A phenylalanine on a helix marks the middle of this site on a nucleotidyltransferase from Bacteroidales, with a valine and a tyrosine beside it and charged residues around the rim. The binder was a nanobody, numbered here sequentially along its chain rather than by an antibody scheme. All structures and outcomes were computed, and no affinity was measured.

Target: MKLIELNLQRILDLCRKHKVKTLSVFGSILTDRFNDQSDVDLLVDFEPIDHDTFDYVGNYFDLKDSLEQLFNRKVDLIEYGKNLNPIFKALVDKKKQLIYG

Starting nanobody: QVQLVESGGGLVQAGGSLRLSCAASGSGISIYAAGWYRQAPGKQREVVATSDGEGYTNYADSVKGRFTISRDNDKNTVDLQMNNLKPEDTADYYCRARIFSLRSGGDDYWGQGTQVTVSS

Modelled complex:
């Protein structure tokens, strides 16, 4: 996980800015298969928000864009919750690593 | 493959109206969050309006009350109704959407853009 370690402070700053509750890595970054062409797979859970005063969709897109700029590659930013396929959720829960929260 | 295609841009006089449409194509897909962005010459891309899958919408202060984002889940479209247009609304307008697909469970896509020019 050198990519995460090298960028850790900036990742933490982005998480605070974008109201992230938890951020975890999963997928190839936790394996020897991770390389310069690999996507970065992230699992995010956001702090509770007031939809009347906070642009949830804009915040999600801004965080994803900022992480892609930081890592100079595609980021798969997956939300933990109701939009997640239950079979996929069970597999990720077994093989994720917390990096913020 | 999933594609987002914008339409409805063009030249309009100040005070006029345009309706932009963004259509998602592909088999076995659904839009569950979307937004319209714009980029004027020499400026950074900015969010104009967003819509989530539960009916919540948000607007940039500069367009609030004049622009309306709407969705049609049956047609997989996201529209932006722009009323009372001003010269400062001149920009390239881009659709962005989070789309469920059979392969990944979700990803986001950009359209190629449609130009809006508002003349005084």
């Amino acid at each position: 996980m050198k990519l995460i370690e090298l960028n850790l402070q900036r990742i933490l700053d982005l998480c605070r800015k974008h109201k992230v509750k938890t951020l975890s890595v999963f997928g190839s970054i936790l394996t020897d298969r991770f390389n310069d062409q690999s996507d970065v797979d992230l699992l995010v859970d956001f702090e509770p928000i007031d939809h009347d005063t906070f642009d949830y969709v804009g915040n999600y897109f801004d965080l994803k864009d900022s992480l892609e700029q930081l890592f100079n590659r595609k980021v798969d930013l997956i939300e933990y919750g109701k939009n997640l396929n239950p079979i996929f959720k069970a597999l990720v829960d077994k093989k994720k690593q917390l990096i913020y929260g | 493959q999933v594609q987002l295609v914008e339409s409805g841009g063009g030249l309009v006089q100040a005070g006029g109206s345009l309706r932009l449409s963004c259509a998602a194509s592909g088999s076995g897909i659904s839009i569950y969050a979307a937004g319209w962005y714009r980029q004027a010459p020499g400026k950074q891309r900015e969010v104009v309006a967003t819509s989530d899958g539960e009916g919540y919408t948000n607007y940039a202060d500069s367009v609030k009350g004049r622009f309306t984002i709407s969705r049609d889940n049956d047609k997989n479209t996201v529209d932006l109704q722009m009323n009372n247009l001003k010269p400062e609304d001149t920009a390239d307008y881009y659709c962005r959407a989070r789309i469920f697909s059979l392969r990944s469970g979700g990803d986001d896509y950009w359209g190629q853009g449609t130009q809006v020019t508002v003349s005084s």

At the start, the binder's Tyr37, Arg96, Arg98 and Asp108 surrounded that phenylalanine, the target's Phe61, while CDR2 lay against the target's His51, Asp55 and Val57. Each variant was compared with its parent, the best design up to that point. Edited residues are always the binder's.

## Variant 1: positions 34 and 58

The edits were alanine 34 to isoleucine and asparagine 58 to histidine. Ala34 had grazed the target's Val57 and Phe61, and Asn58 had rested on its Asp55. Computed binding went up, and this variant became the parent.

His58 lay against the target's Phe54 and Asp55 and hydrogen-bonded to the backbone of His51 and Phe54, while Ile34 only brushed Val57. The binder's Gly106 also gained a backbone hydrogen bond to the target's Lys64. The polar histidine ring plausibly suited this loop, though the edits were not separated.

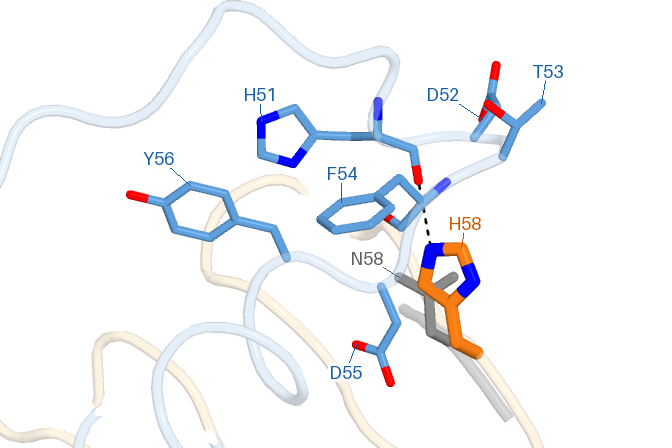
Asparagine 58 to histidine beside the target's His51, Phe54 and Asp55, with the old side chain gray, the new one orange and target residues blue. In every panel, a dashed line is a polar contact in that particular model; the text follows the consensus of the predictions, so the two can differ.

## Variant 2: positions 56 and 108

Tyrosine 56 to serine was paired with aspartate 108 to glutamine. The tyrosine had leaned on the target's His51 and Asp52; the aspartate had touched its Phe61 and formed a salt bridge with Lys64. Computed binding went down sharply, and the parent stayed.

No reliable pose emerged. Losing the ring, the charge or both could have been responsible.

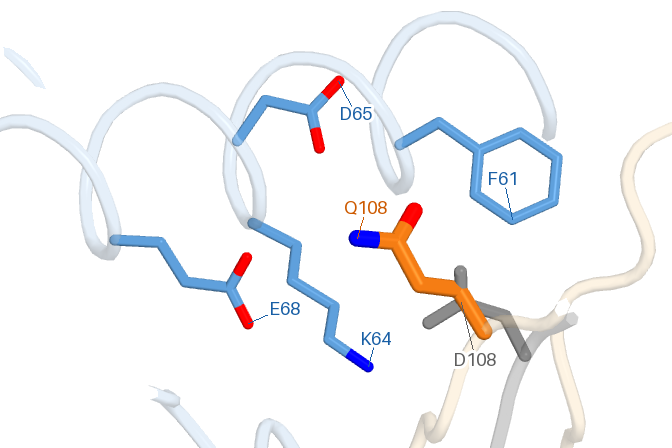
Aspartate 108 to glutamine, overlaid on the parent's pose near the target's Phe61, Lys64 and Asp65.

## Variant 3: position 103

Arginine 103 to leucine replaced a CDR3 residue that had formed a salt bridge with the target's Asp76. Computed binding was essentially unchanged, so the parent was kept.

Leu103 found no lasting contact, and the binder's Gly106 lost its hydrogen bond. Both interactions seemed dispensable, perhaps because water competes well for polar groups at an interface's edge.

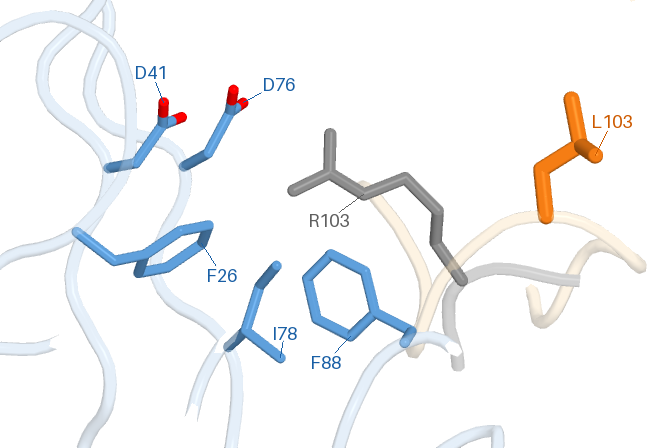
Arginine 103 to leucine near the target's Asp76, Ile78 and Phe88.

## Variant 4: position 52

The edit was aspartate 52 to tyrosine, in CDR2, where the aspartate had hydrogen-bonded to the target's His51. Computed binding went down a long way, and the edit was dropped.

The complex could not be modelled with confidence. The large ring may have crowded a spot suited to a short, polar side chain.

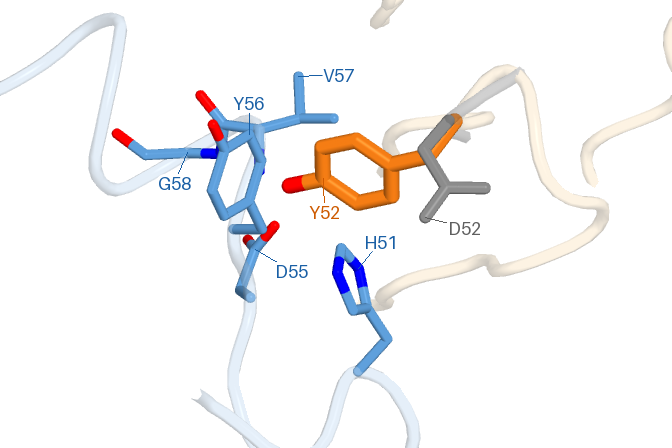
Aspartate 52 to tyrosine, overlaid on the parent's pose near the target's His51, Asp55 and Val57.

## Variant 5: positions 52 and 100

This variant combined aspartate 52 to proline with phenylalanine 100 to tyrosine. Asp52 had bonded to the target's His51, and Phe100 had rested against its Asn83. Again computed binding went down steeply, leaving the parent in place.

There was no dependable pose to inspect. Proline removes the carboxylate and constrains the backbone, making it a likely suspect, but the tyrosine's added hydroxyl could not be cleared.

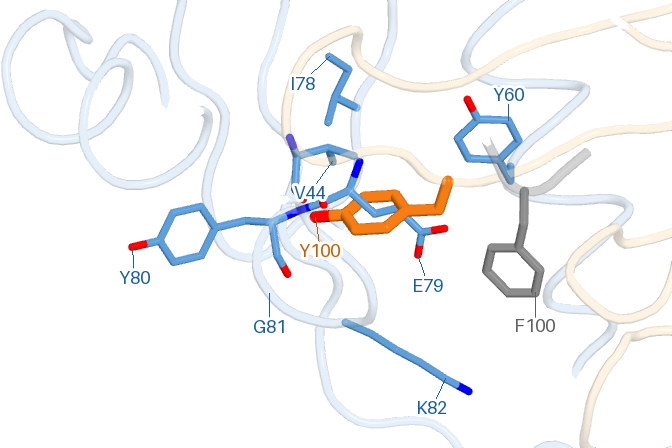
Phenylalanine 100 to tyrosine, overlaid on the parent's pose near the target's Tyr60, Glu79 and Lys82.

## Variant 6: position 50

Threonine 50 to asparagine changed a residue that had hydrogen-bonded to the target's Asp55 and sat against Asp55 and Val57. Computed binding went down heavily, and threonine was retained.

Asn50 kept those same contacts. The binder's Gly106 lost its hydrogen bond, but that had been tolerated in variant 3, so the contacts did not explain the fall.

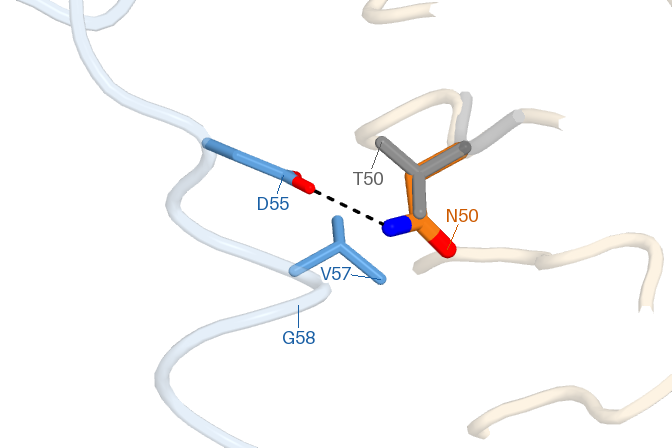
Threonine 50 to asparagine beside the target's Asp55, Val57 and Gly58.

## Variant 7: positions 34 and 106

Isoleucine 34 to methionine came with glycine 106 to valine. Ile34 had skimmed the target's Val57, and the Gly106 backbone had bonded to its Lys64. Computed binding went down, and neither edit was kept.

Met34 lightly touched the target's Val57 and Phe61, while Val106 had no persistent partner. A branched residue may have restricted a CDR3 shape that glycine allowed, although methionine could have contributed.

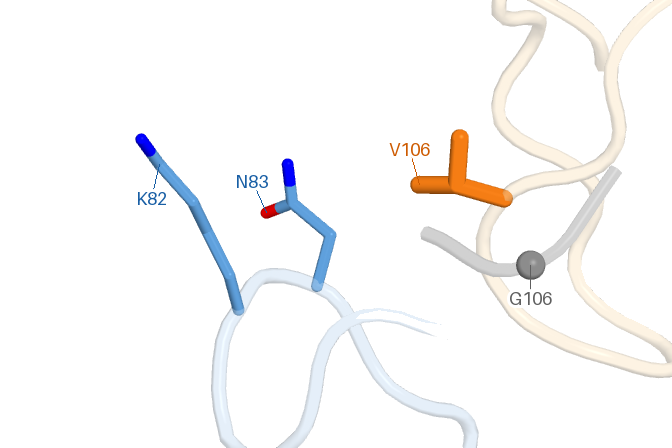
Glycine 106 to valine, with the parent overlaid on the new pose, near the target's Lys82 and Asn83.

## Variant 8: position 33

In CDR1, the edit was alanine 33 to leucine. The alanine had reached only the target's Val57. Computed binding went up, making this the new parent.

Leu33 spanned the target's Val57, Tyr60 and Phe61, and probably helped by burying more of that hydrophobic helix face. The binder's Tyr32 gained a hydrogen bond to the target's Glu79, and Arg98 gained one to Tyr60. The improvement came even though the binder's His58 gave up its bonds to the target backbone.

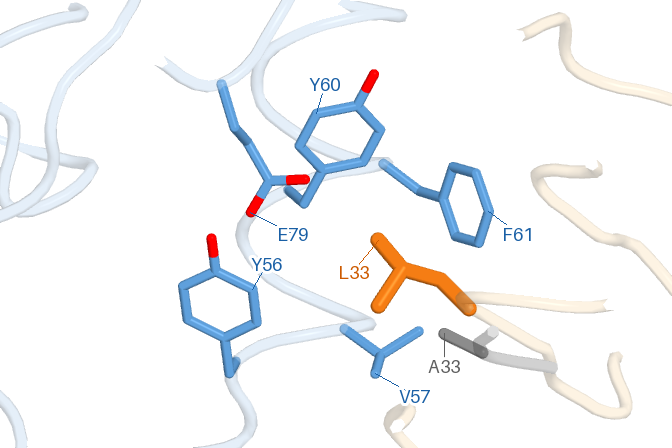
Alanine 33 to leucine among the target's Val57, Tyr60 and Phe61.

## Variant 9: position 58

Histidine 58 to leucine altered a residue that still lay against the target's Asp55. Computed binding went down by a wide margin, and histidine stayed.

The pose moved, Leu58 held no stable contact, and the binder's Thr50 came away from the target's Asp55. Both asparagine and histidine had sat against that aspartate, which suggested that it favored a polar neighbor.

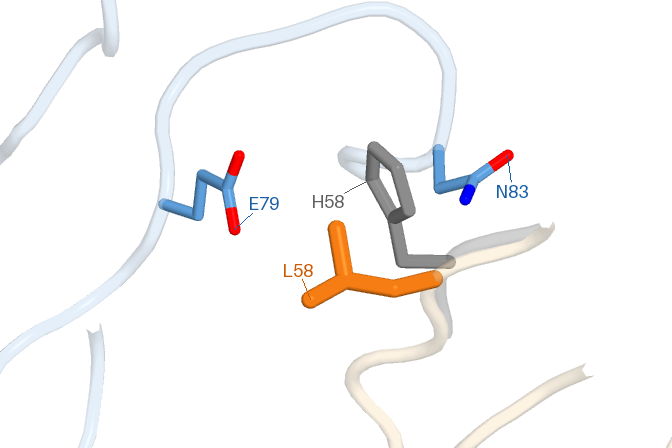
Histidine 58 to leucine, with the parent overlaid on the new pose and the target's Glu79 and Asn83 drawn.

## Variant 10: positions 32 and 33

The edits were tyrosine 32 to arginine and leucine 33 to valine. Tyr32 had touched and hydrogen-bonded to the target's Glu79, while Leu33 had covered its Val57, Tyr60 and Phe61. Computed binding went down markedly, so the parent stood.

Despite its positive charge, Arg32 did not pair with the target's Glu79 and only grazed Asn83. The shorter Val33 kept Val57 and Phe61 but missed Tyr60. Either loss could have mattered.

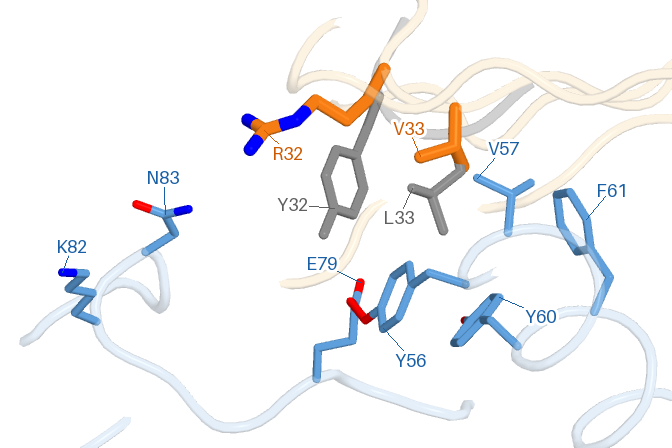
Tyrosine 32 to arginine and leucine 33 to valine near the target's Val57, Tyr60, Phe61 and Glu79.

## Variant 11: position 98

Arginine 98 to serine shortened a side chain that had lain across the target's Tyr60 and Phe61 and hydrogen-bonded to Tyr60. Computed binding went down drastically, and the edit was discarded.

No convincing pose was found. Serine was probably too small to cover the aromatic rings as arginine's long chain had.

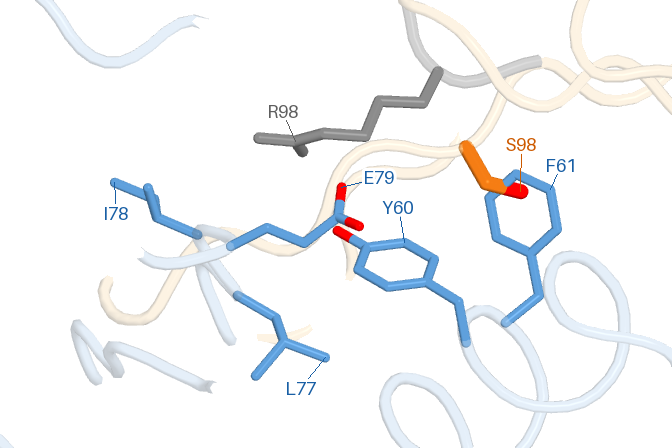
Arginine 98 to serine, overlaid on the parent's pose near the target's Tyr60, Phe61 and Glu79.

## Variant 12: position 52

Next came aspartate 52 to arginine. In this parent, the aspartate had only brushed the target's His51 and Val57. Computed binding went down severely, and aspartate remained.

As with tyrosine and proline, the pose was unreliable. Such light contacts did not explain this sensitivity; aspartate's small size, its charge or a role in shaping CDR2 might.

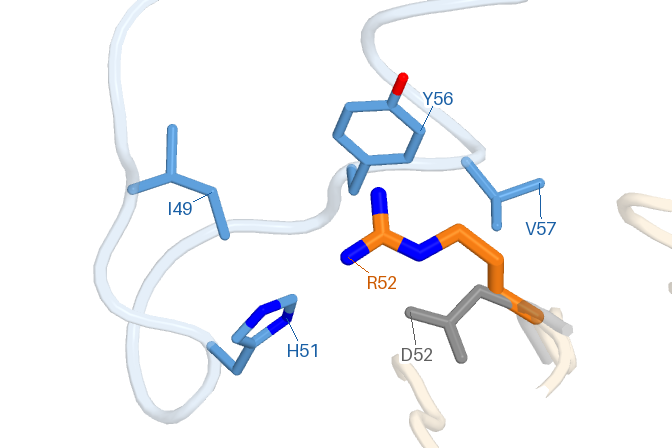
Aspartate 52 to arginine, overlaid on the parent's pose near the target's His51, Tyr56 and Val57.

## Variant 13: positions 32 and 105

Tyrosine 32 to histidine was combined with glycine 105 to proline. Tyr32 had touched and bonded to the target's Glu79, whereas Gly105 had lacked a regular partner. Computed binding went up, and both edits passed into the new parent.

His32 preserved the hydrogen bond, and Pro105 settled against the target's Ile78 and Phe88. The binder's Leu33 now reached the target's Tyr56, and Arg98 formed a salt bridge with Glu79, though Asp107 came near the like-charged target Asp76. Proline may have added hydrophobic contact while stiffening CDR3, but its share could not be isolated.

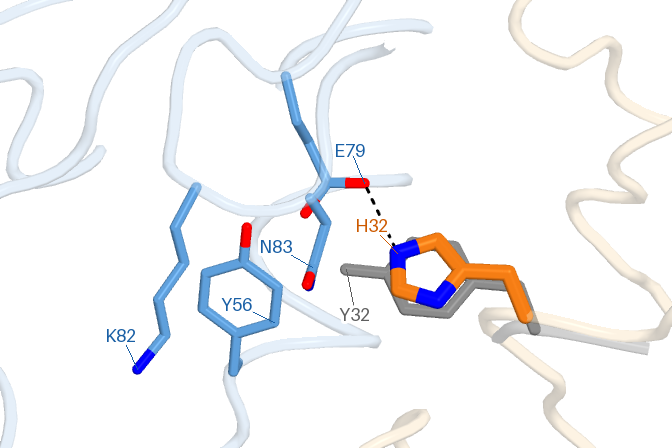
Tyrosine 32 to histidine near the target's Tyr56, Glu79 and Asn83.

## Variant 14: positions 98 and 107

Arginine 98 to leucine accompanied aspartate 107 to glutamate. Arg98 had covered the target's Tyr60 and Phe61, hydrogen-bonded to Tyr60 and the Leu77 backbone, and paired with Glu79. Asp107 had bridged to the target's Lys74, close to Asp76. Computed binding held level, and the parent was retained.

Leu98 kept only the aromatic packing. Glu107 kept its salt bridge and avoided the target's Asp76, while the binder's Asp108 approached the target's Asp65. Set beside serine, leucine suggested that bulk mattered more than charge at position 98, unless glutamate masked a loss.

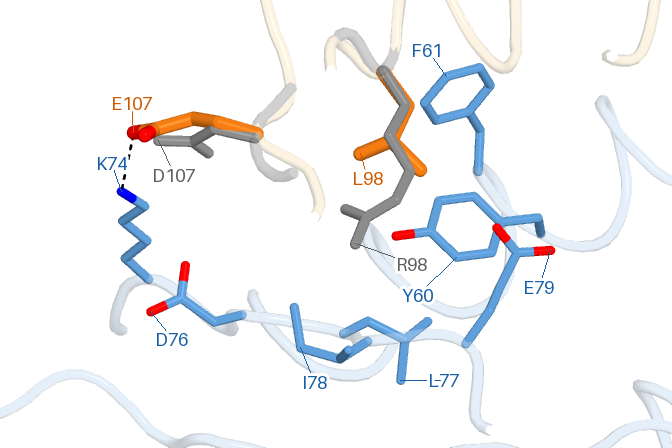
Arginine 98 to leucine and aspartate 107 to glutamate near the target's Tyr60, Phe61, Lys74 and Glu79.

## Variant 15: positions 34 and 54

The edits were isoleucine 34 to alanine and glutamate 54 to leucine. The old residues had just skimmed the target's Val57 and Asn83, respectively. Computed binding stayed about the same, and neither was adopted.

Ala34 still brushed the target's Val57, and Leu54 made no lasting contact. Both positions appeared peripheral to the interface.

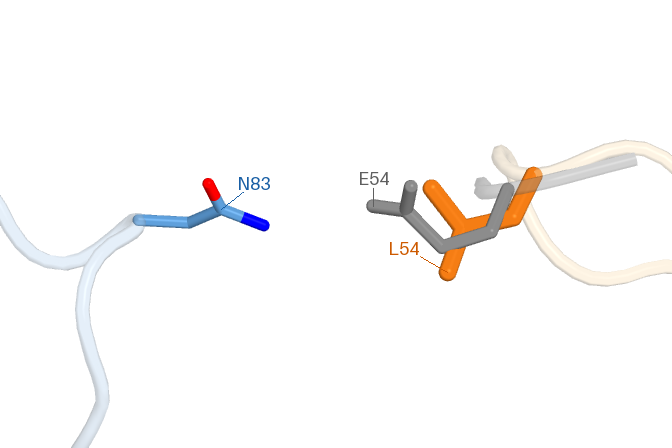
Glutamate 54 to leucine near the target's Asn83.

## Variant 16: positions 34 and 53

Isoleucine 34 to alanine was tried with glycine 53 to proline. Ile34 had grazed the target's Val57, and Gly53 had made no consistent contact. With computed binding little changed, the parent stayed.

Ala34 lightly touched the target's Val57 and Phe61, and Pro53 remained unengaged. The binder's Arg98 traded its bond to the target's Leu77 backbone for packing against Glu79. Alanine's tolerance here and in variant 15 hinted that His58 had mattered more in variant 1.

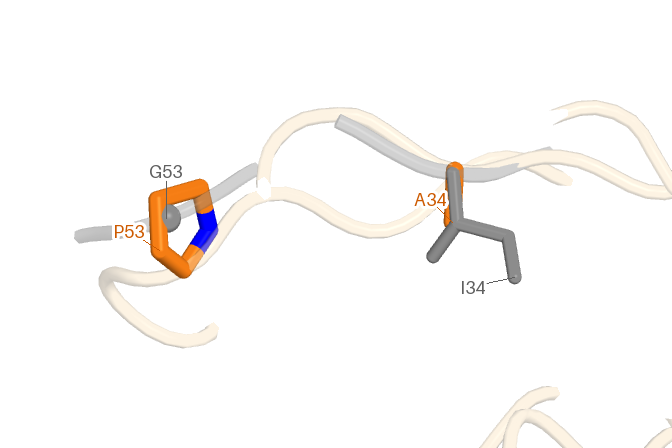
Isoleucine 34 to alanine and glycine 53 to proline, with no target residue close enough to be drawn.

## Variant 17: positions 107 and 108

Aspartate 107 to glutamate was paired with aspartate 108 to serine. Asp107 had bridged to the target's Lys74 near Asp76; Asp108 had touched its Phe61 and bridged to Lys64. Computed binding showed no clear change, and the parent was kept.

Glu107 had the same neighbors as aspartate, while Ser108 merely rested on the target's Lys64. The binder's Arg96 no longer crowded that lysine, which may have offset the lost salt bridge. Charge at 108 thus seemed optional here, casting more suspicion on the serine at binder position 56 in variant 2.

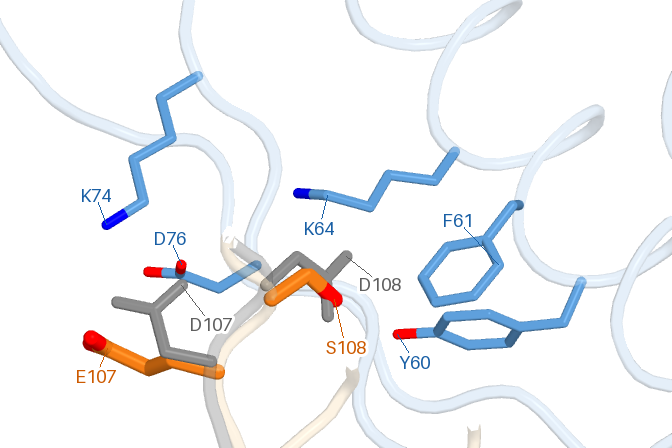
Aspartate 107 to glutamate and aspartate 108 to serine near the target's Phe61, Lys64, Lys74 and Asp76.

## What the predictions favor

The best design was variant 13, carrying His32, Leu33, Ile34, His58 and Pro105. Its computed binding was far above the starting design's, and its interface was predicted with confidence.

Final nanobody: QVQLVESGGGLVQAGGSLRLSCAASGSGISIHLIGWYRQAPGKQREVVATSDGEGYTHYADSVKGRFTISRDNDKNTVDLQMNNLKPEDTADYYCRARIFSLRSPGDDYWGQGTQVTVSS

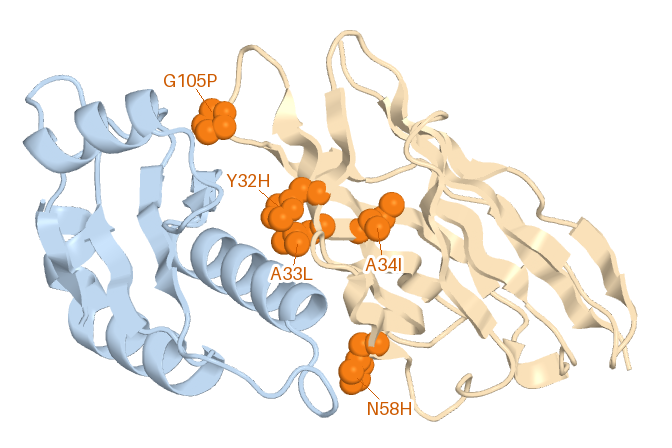
The whole final complex, with the target pale blue, the binder pale orange and side chains that differ from the start as orange spheres.

Above all, the predictions favored covering the target's Tyr56, Val57, Tyr60 and Phe61, using leucine at binder position 33 and a sizable side chain, arginine or leucine, at 98. They also favored a ring at 32 able to hydrogen-bond to the target's Glu79, together with proline at 105 against its Ile78 and Phe88.

Facing the target's His51 and Asp55, the preferred binder residues were Thr50, Asp52, His58 and probably Tyr56. Rim charges looked more negotiable: salt bridges from binder positions 103 and 108 were lost at little predicted cost, although those from 96 and 107 were never removed by an edit. Positions 34, 53 and 54 tolerated some change.

The edits to avoid, on these predictions, were replacing the binder's Asp52, shrinking 98 to serine, and placing asparagine at 50 or leucine at 58. Arginine at 32, valine at 33 or 106 and serine at 56 also deserved caution, though each was seen only alongside another edit.